Shaping a nanobody against an E2 ubiquitin-conjugating enzyme

Our target is a eukaryotic E2 enzyme, a carrier of ubiquitin. The site is a helical surface with neighboring loops. Every structure and outcome here is a model's prediction, not a measurement.

The target: MATKRLRKEYVALQRNPVENIRAAPLENNILEWHYVITGTEGTPYEGGFYHGKLKFPPEYPMKPPSVIMCTPNGRFDINRRICLSMSDFHPETWNPLWAVGSILTGLYSFMLENKLTTGGVVTTEDAKRAYATASLEYNCKDKNFRVLFADLVRMQREKEKASAAPKEPVVIVID

The starting nanobody: QVQLQESGGGLVQPGGSLRLSCAASGTINDIEAMGWYRQAPGKERELVASILYSDRTFYAESVEGRFTISRDNVKNTLYLQMNSLKPEDTAMYYCRDLELGSWGQGTQVTVSS

In silico complex, binder last:
């Protein structure tokens, strides 16, 4: 049941991409999906690449997935379940017709709000901007990110090559 | 909550150097984003430098190459090394916990001949 539904959702997402959102299942576990949300201009998340997981129960779509953020971001605790109306914290508000694209759109919309929830944190906008700038480099340390989002890994590596000088400047470090 | 106390400000000649310190008391979270801000008379506070993960640093264009932020997690202390100081660097300097938003009291830096 869950496997057949999730294969259909993957095909649908590939055919009709959602802006600023990418998602794909692990090759060896269709119940675990990885997503990347890109931060939009005019927000503290601008330029950020936010990697996370959706963990689907075998009863999906009758039961909601858990939603987890992996990238430090200043809005959500990393590697912890996030309380959303579309997540496993709220089965009473879950709609079995919702799909991965809807869940991730809702996650990003909630990310842009300042409401507190289980799995959330409160930080300054400057912290969020620091996390955004460091996010893609952070994500490249994750094996699943590298496998599923290889084009983003290449983007980061090209950025690192462009910033490397042919000759390193002499830097005096003072304690 | 984290309490922050800056020190190391003073009067210095143009081209000189100062090292600011910020002692933190209290529990620091696993994600440790900290920053230095400054406020010149009549201007808004501006972020001068920040540090994340003990080694990921960011600098305002106006200070890049001249200022260095660092931290000592054992001493729970944040530093700002300021070299090649200019009169334009004259300001009250504040330490901030970017995670919690806590501010220090500030330390005055004056660059004047």
């Amino acid at each position: 049941m869950a496997t057949k539904r999730l294969r259909k959702e993957y095909v649908a997402l590939q055919r009709n991409p959602v802006e600023n959102i990418r998602a794909a299942p692990l090759e060896n576990n269709i119940l675990e999906w990885h997503y990347v949300i890109t931060g939009t201009e005019g927000t503290p998340y601008e330029g950020g690449f936010y990697h996370g997981k959706l963990k689907f129960p075998p009863e999906y779509p009758m039961k909601p997935p858990s939603v987890i953020m992996c990238t430090p971001n200043g809005r959500f605790d990393i590697n912890r379940r996030i309380c959303l109306s579309m997540s496993d914290f709220h089965p009473e508000t879950w709609n079995p017709l919702w799909a991965v694209g809807s869940i991730l759109t809702g996650l990003y919309s909630f990310m842009l709000e300042n409401k507190l929830t289980t799995g959330g944190v409160v930080t300054t906008e400057d912290a969020k901007r620091a996390y955004a700038t460091a996010s893609l480099e952070y994500n490249c340390k994750d094996k699943n990110f590298r496998v599923l989002f290889a084009d983003l890994v290449r983007m980061q590596r090209e950025k690192e090559k462009a910033s490397a000088a042919p000759k390193e400047p002499v830097v005096i470090v003072i304690d | 909550q984290v309490q922050l106390q800056e020190s190391g400000g003073g009067l210095v000649q143009p081209g000189g150097s100062l090292r600011l310190s910020c002692a933190a008391s209290g529990t620091i979270n696993d994600i440790e984003a900290m920053g230095w801000y400054r406020q010149a008379p009549g201007k808004e506070r501006e972020l001068v430098a920040s540090i994340l993960y003990s080694d990921r640093t960011f600098y305002a264009e106006s200070v890049e190459g001249r200022f260095t932020i660092s931290r000592d997690n054992v001493k729970n202390t944040l530093y700002l090394q300021m070299n090649s100081l200019k009169p334009e660097d004259t300001a009250m300097y504040y330490c901030r916990d970017l995670e919690l938003g806590s501010w220090g009291q500030g330390t005055q830096v004056t660059v004047s001949s």

Numbering runs sequentially along each chain, not by an antibody scheme. Substitutions are always in the binder, whose variable loops are CDR1, CDR2 and CDR3. The starting nanobody, our first working design, has no reliable pose, so we cannot assign it contacts.

Take leucine 52 to serine and phenylalanine 58 to leucine in CDR2, with aspartate 97 to tyrosine in CDR3. Does this variant outperform the working design? No, it is predicted to underperform. Its placement is also uncertain, leaving no contacts to explain why.

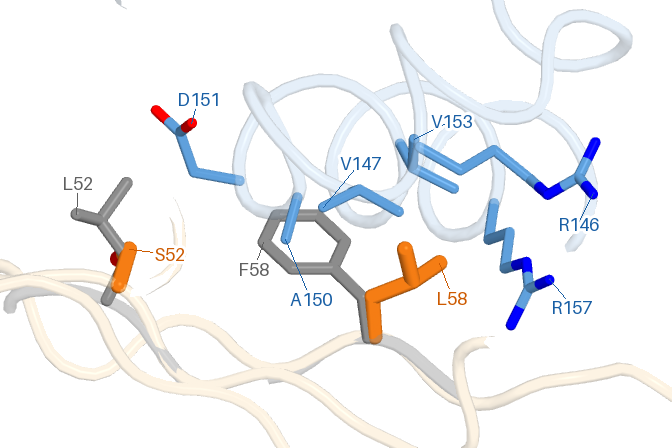
Positions 52 and 58 near target Arg146, Val147 and Asp151, with the old binder overlaid on the new pose; old side chains are gray, new ones orange and target residues blue. Dashes in these pictures mark polar contacts in a single prediction; only those that persist from model to model count as bonds in the text.

Would tyrosine 53 to phenylalanine, removing a hydroxyl from CDR2, be worth keeping? No, predicted binding declines. Neither version docks convincingly, so the cause is unclear.

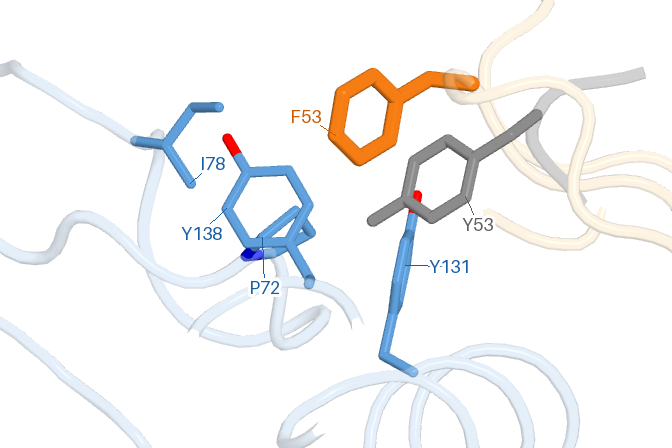
Tyrosine 53 to phenylalanine, with target Pro72, Ile78, Tyr131 and Tyr138.

Does tyrosine 53 to histidine, with leucine 98 to methionine in CDR3, sacrifice binding strength? Yes, predicted strength falls. There is still no pose to interpret, and we stay with the starting sequence.

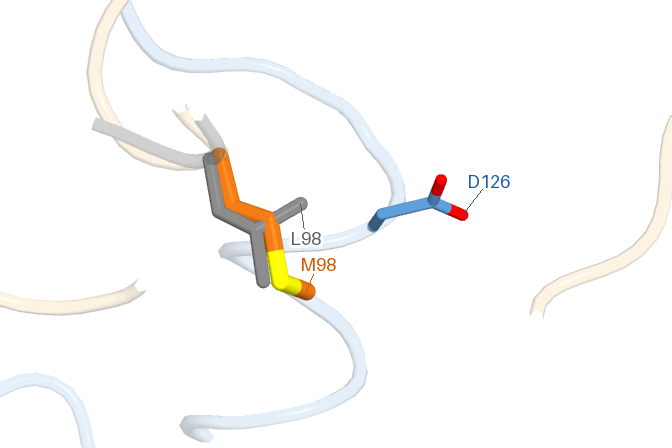
Leucine 98 to methionine near target Asp126, with the old binder overlaid on the new pose.

Now change each loop: alanine 33 to valine, arginine 56 to serine and glutamate 99 to aspartate. Does this outperform the working design? Yes, it is predicted to bind better, and we carry all three forward. A credible pose appears. Val33 and Asp99 lie against the target's Tyr131, Asp99 also hydrogen-bonds to it, and Ser56 grazes the target's Glu137. Surrounding that tyrosine may anchor the binder, though we cannot credit one substitution.

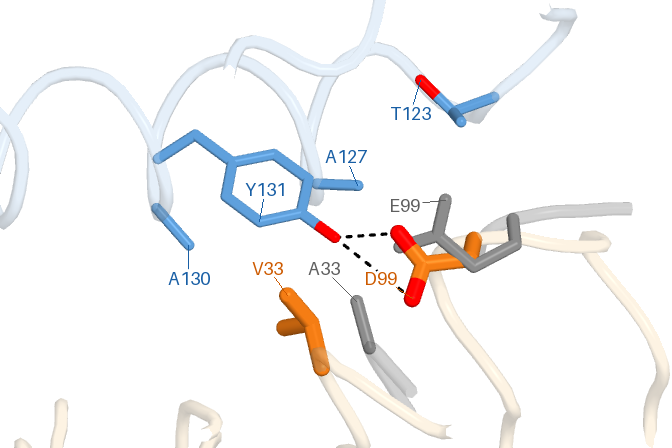
Glutamate 99 to aspartate and alanine 33 to valine, with target Thr123, Ala127, Ala130 and Tyr131.

Leu52 rests on the target's Ala130, while Phe58 has no lasting contact. Would leucine 52 to methionine with phenylalanine 58 to asparagine be worth keeping? Not especially; predicted binding barely changes, and we leave them. The pose shifts: Met52 meets the target's Tyr131 and Ala134, Asn58 brushes its Thr133, and the binder's Arg96 leaves its Thr124. Gains and losses may cancel.

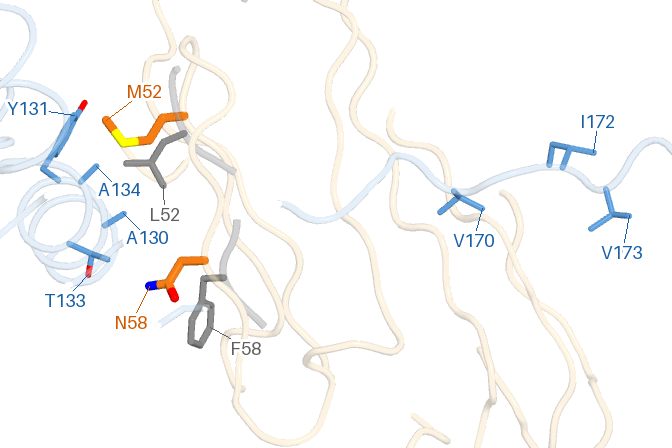
Leucine 52 to methionine and phenylalanine 58 to asparagine, with target Ala130, Tyr131, Thr133 and Ala134.

Does changing only that unengaged residue, phenylalanine 58 to lysine, sacrifice strength? No, predicted strength is preserved, without a gain to carry forward. Lys58 hydrogen-bonds to the target's Thr133, but a bond at the rim may be worth little more than the bonds to water it replaces.

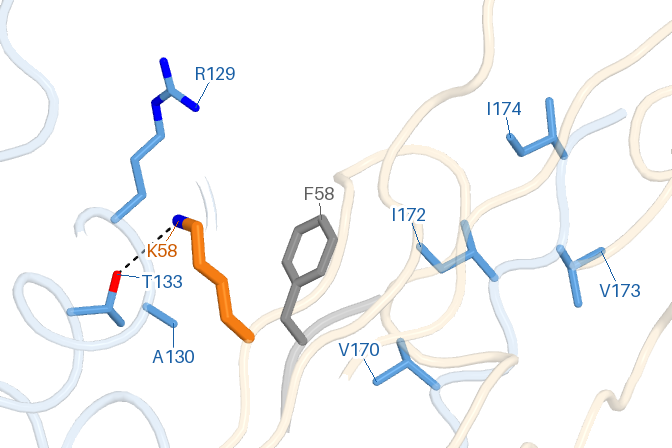
Phenylalanine 58 to lysine, with target Arg129, Ala130 and Thr133.

Asp99 both presses against and hydrogen-bonds to the target's Tyr131. Does aspartate 99 to valine outperform the working design? No, it is predicted to fall far short, and the pose becomes unreliable. Valine's side chain cannot accept a hydrogen bond, which suggests that this bond matters.

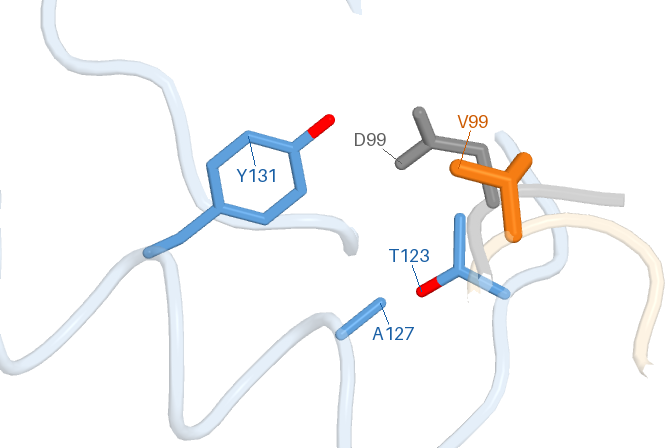
Aspartate 99 to valine, with target Thr123, Ala127 and Tyr131.

Tyr53 sits against the target's Pro72 and Tyr131, while its CDR2 neighbor Tyr59 has no consistent partner. Would tyrosine 53 to tryptophan with tyrosine 59 to arginine be worth keeping? No, predicted binding declines, and the placement turns uncertain. The larger ring may fit poorly, but the arginine could also be responsible.

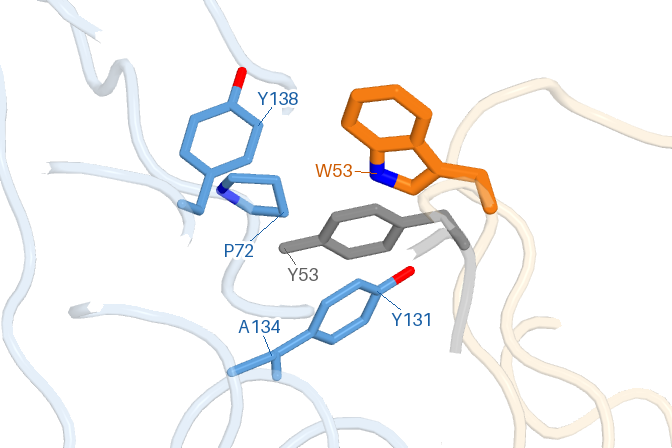
Tyrosine 53 to tryptophan, with target Pro72, Tyr131, Ala134 and Tyr138.

Val33 contacts the target's Tyr131, and Phe58 remains unengaged. Leu98 covers the target's Asp126 and Ala127 while its backbone hydrogen-bonds to Thr124. Do valine 33 to alanine, phenylalanine 58 to serine and leucine 98 to tyrosine sacrifice strength? Yes, predicted strength drops sharply, and no dependable pose remains. Shrinking one packed side chain and enlarging another could each spoil the fit.

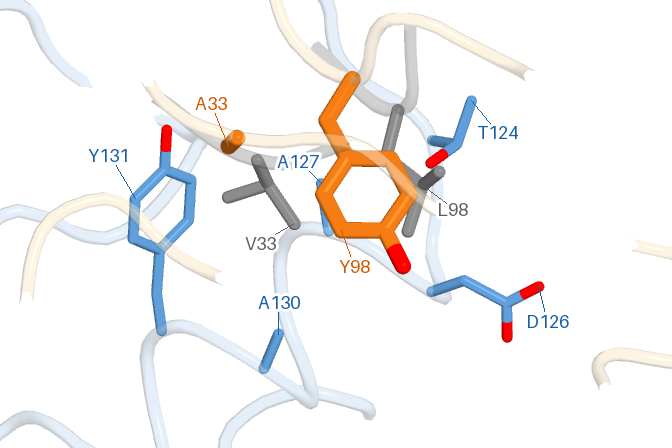
Leucine 98 to tyrosine and valine 33 to alanine, overlaid on the earlier pose, with target Thr124, Asp126, Ala127 and Tyr131.

Gly101 in CDR3 only skims the target's Thr124. Does glycine 101 to alanine outperform the working design? No, it is predicted to do far worse, with no clear docking position. So faint a contact hardly explains this; perhaps the loop needs a backbone shape that glycine adopts more easily.

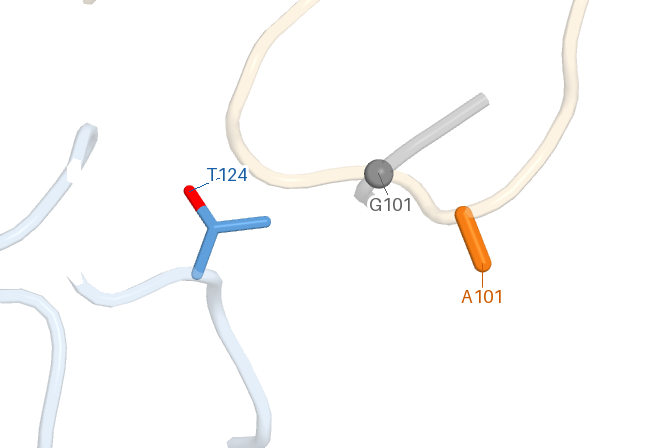
Glycine 101 to alanine, with target Thr124.

Arg96, also in CDR3, leans on the target's Thr124. Would arginine 96 to asparagine be worth keeping? No, predicted binding declines steeply, and the model cannot place the binder with confidence. Asparagine gives up both reach and positive charge, and either may matter near the target's Asp126.

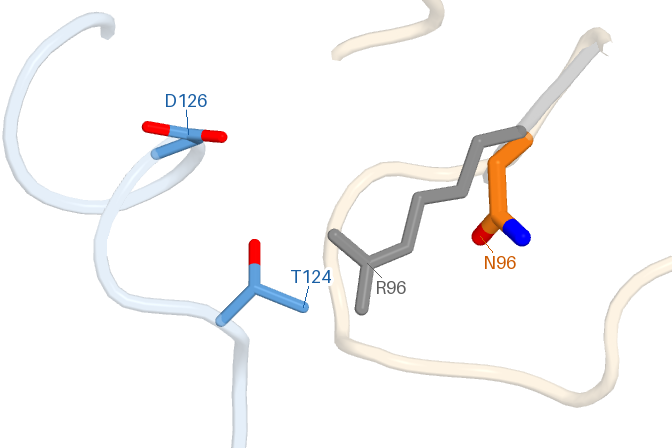
Arginine 96 to asparagine, overlaid on the earlier pose, with target Thr124 and Asp126.

Glu32 in CDR1 lies against the target's Tyr131, which Tyr53 touches along with the target's Pro72. Does glutamate 32 to asparagine with tyrosine 53 to phenylalanine sacrifice strength? No, predicted strength improves greatly, and this becomes the working design. The pose shifts. Asn32 only grazes Tyr131, while Phe53 keeps the old contacts and adds the target's Tyr138. The binder's Ile31 reaches the target's Ile78, and Arg96 trades Thr124 for a salt bridge with the target's Asp126. Shedding a charge and a hydroxyl may suit this nonpolar patch. Yet phenylalanine alone hurt the starting sequence, so any benefit from it appears to depend on context.

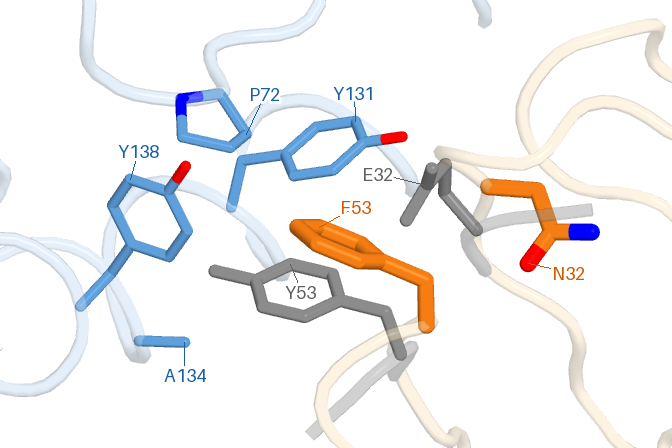
Tyrosine 53 to phenylalanine and glutamate 32 to asparagine, with target Pro72, Tyr131, Ala134 and Tyr138.

Ile31, Asn32 and Leu52 all border the target's Tyr131, with Ile31 also on its Ile78 and Leu52 on its Ala130. Do isoleucine 31 to phenylalanine, asparagine 32 to arginine and leucine 52 to lysine outperform the working design? No, they are predicted to underperform badly, and the pose is no longer trustworthy. Extra bulk and two positive charges probably suit this patch poorly.

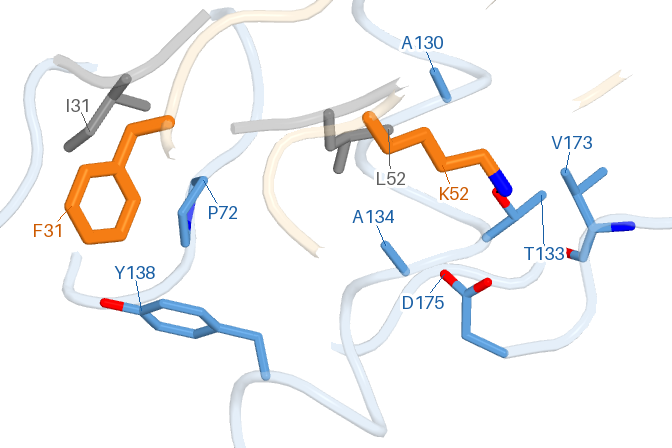
Leucine 52 to lysine and isoleucine 31 to phenylalanine, with target Pro72, Ala130, Ala134 and Tyr138.

Leu98 still holds the target's Thr124 through its backbone and covers its Asp126 and Ala127. Would leucine 98 to methionine alone be worth keeping? Yes, predicted binding improves, and we adopt it. Met98 keeps the same contacts, and the binder's Val33 gains the target's Ala127. An unbranched chain may let the surfaces settle closer. Its earlier failure came alongside histidine 53, in a binder without a defined pose.

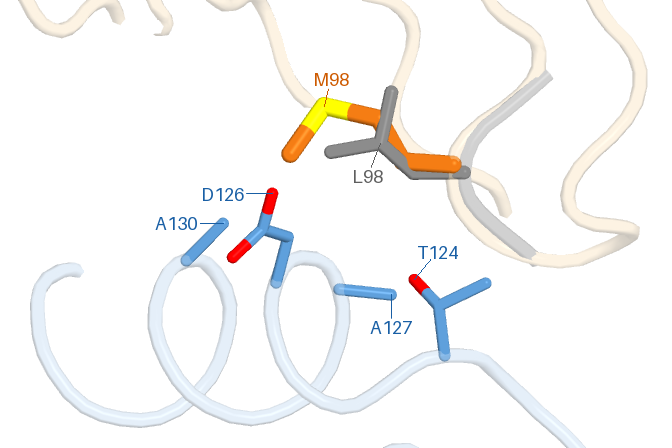
Leucine 98 to methionine, with target Thr124, Asp126, Ala127 and Ala130.

Ser54 in CDR2 just reaches the target's Lys141, and Arg96 pairs with the target's Asp126. Does serine 54 to arginine with arginine 96 to lysine sacrifice strength? Yes, the predicted loss is large, and the docking becomes doubtful. Arg54 may repel Lys141, or lysine may fail to reproduce arginine's salt bridge geometry.

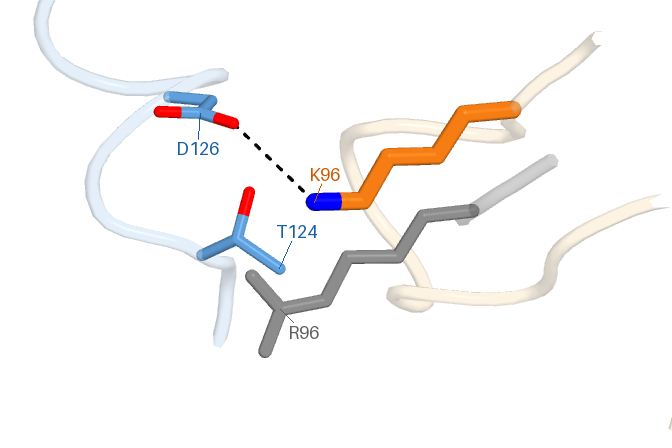
Arginine 96 to lysine, with target Thr124 and Asp126.

Leu52 now spans the target's Ala130, Tyr131 and Ala134, and Ser56 hydrogen-bonds to the target's Glu137. Does leucine 52 to isoleucine with serine 56 to arginine outperform the working design? No, it is predicted to bind far worse. Arg56 forms a salt bridge with Glu137 and contacts Ala134, but Ile52 loses Ala134, and the binder's Ile31 leaves the target's Ile78. The lost packing may outweigh the new charge pair.

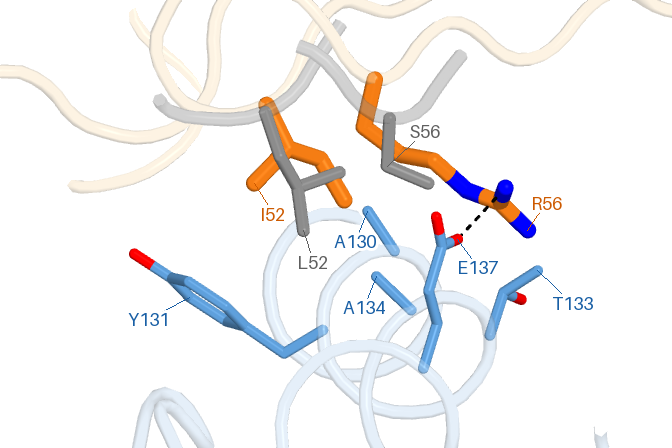
Leucine 52 to isoleucine and serine 56 to arginine, with target Ala130, Tyr131, Ala134 and Glu137.

The best design therefore carries Asn32, Val33, Phe53, Ser56, Met98 and Asp99. It is predicted to bind far better than the start, with moderate confidence in its interface.

Its sequence: QVQLQESGGGLVQPGGSLRLSCAASGTINDINVMGWYRQAPGKERELVASILFSDSTFYAESVEGRFTISRDNVKNTLYLQMNSLKPEDTAMYYCRDMDLGSWGQGTQVTVSS

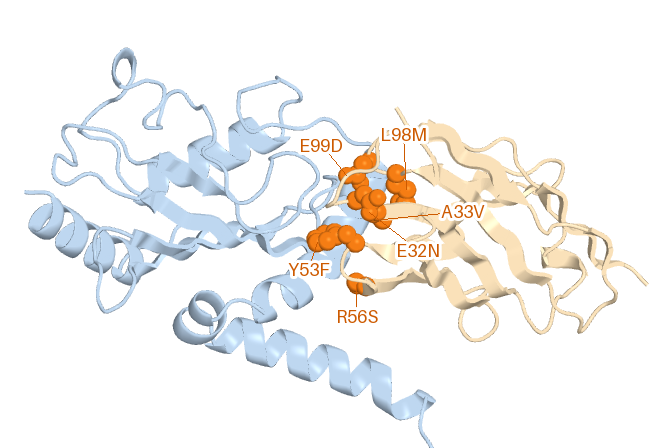
The final complex, with the target pale blue, the binder pale orange and side chains that differ from the start as orange spheres.

What does this target want? The predictions favor nonpolar cover for the helix bearing its Ala127, Ala130, Tyr131 and Ala134, supplied by the binder's Val33 and Leu52. Alongside, Ile31 meets the target's Ile78, and Phe53 meets its Pro72 and Tyr138.

They also favor well-placed polar partners: Asp99 for the target's Tyr131, Arg96 and framework Tyr37 for its Asp126, and small Ser56 for its Glu137. The backbones of Met98 and Asp99 grip the target's Thr124, with methionine preferred to leucine at 98.

The predictions argue against replacing Gly101, shortening Arg96 or making position 99 nonpolar. Less certainly, since those substitutions came in groups, they discourage added bulk or positive charge around the nonpolar patch. Position 58 tolerates variety, but its added contacts bring no predicted gain.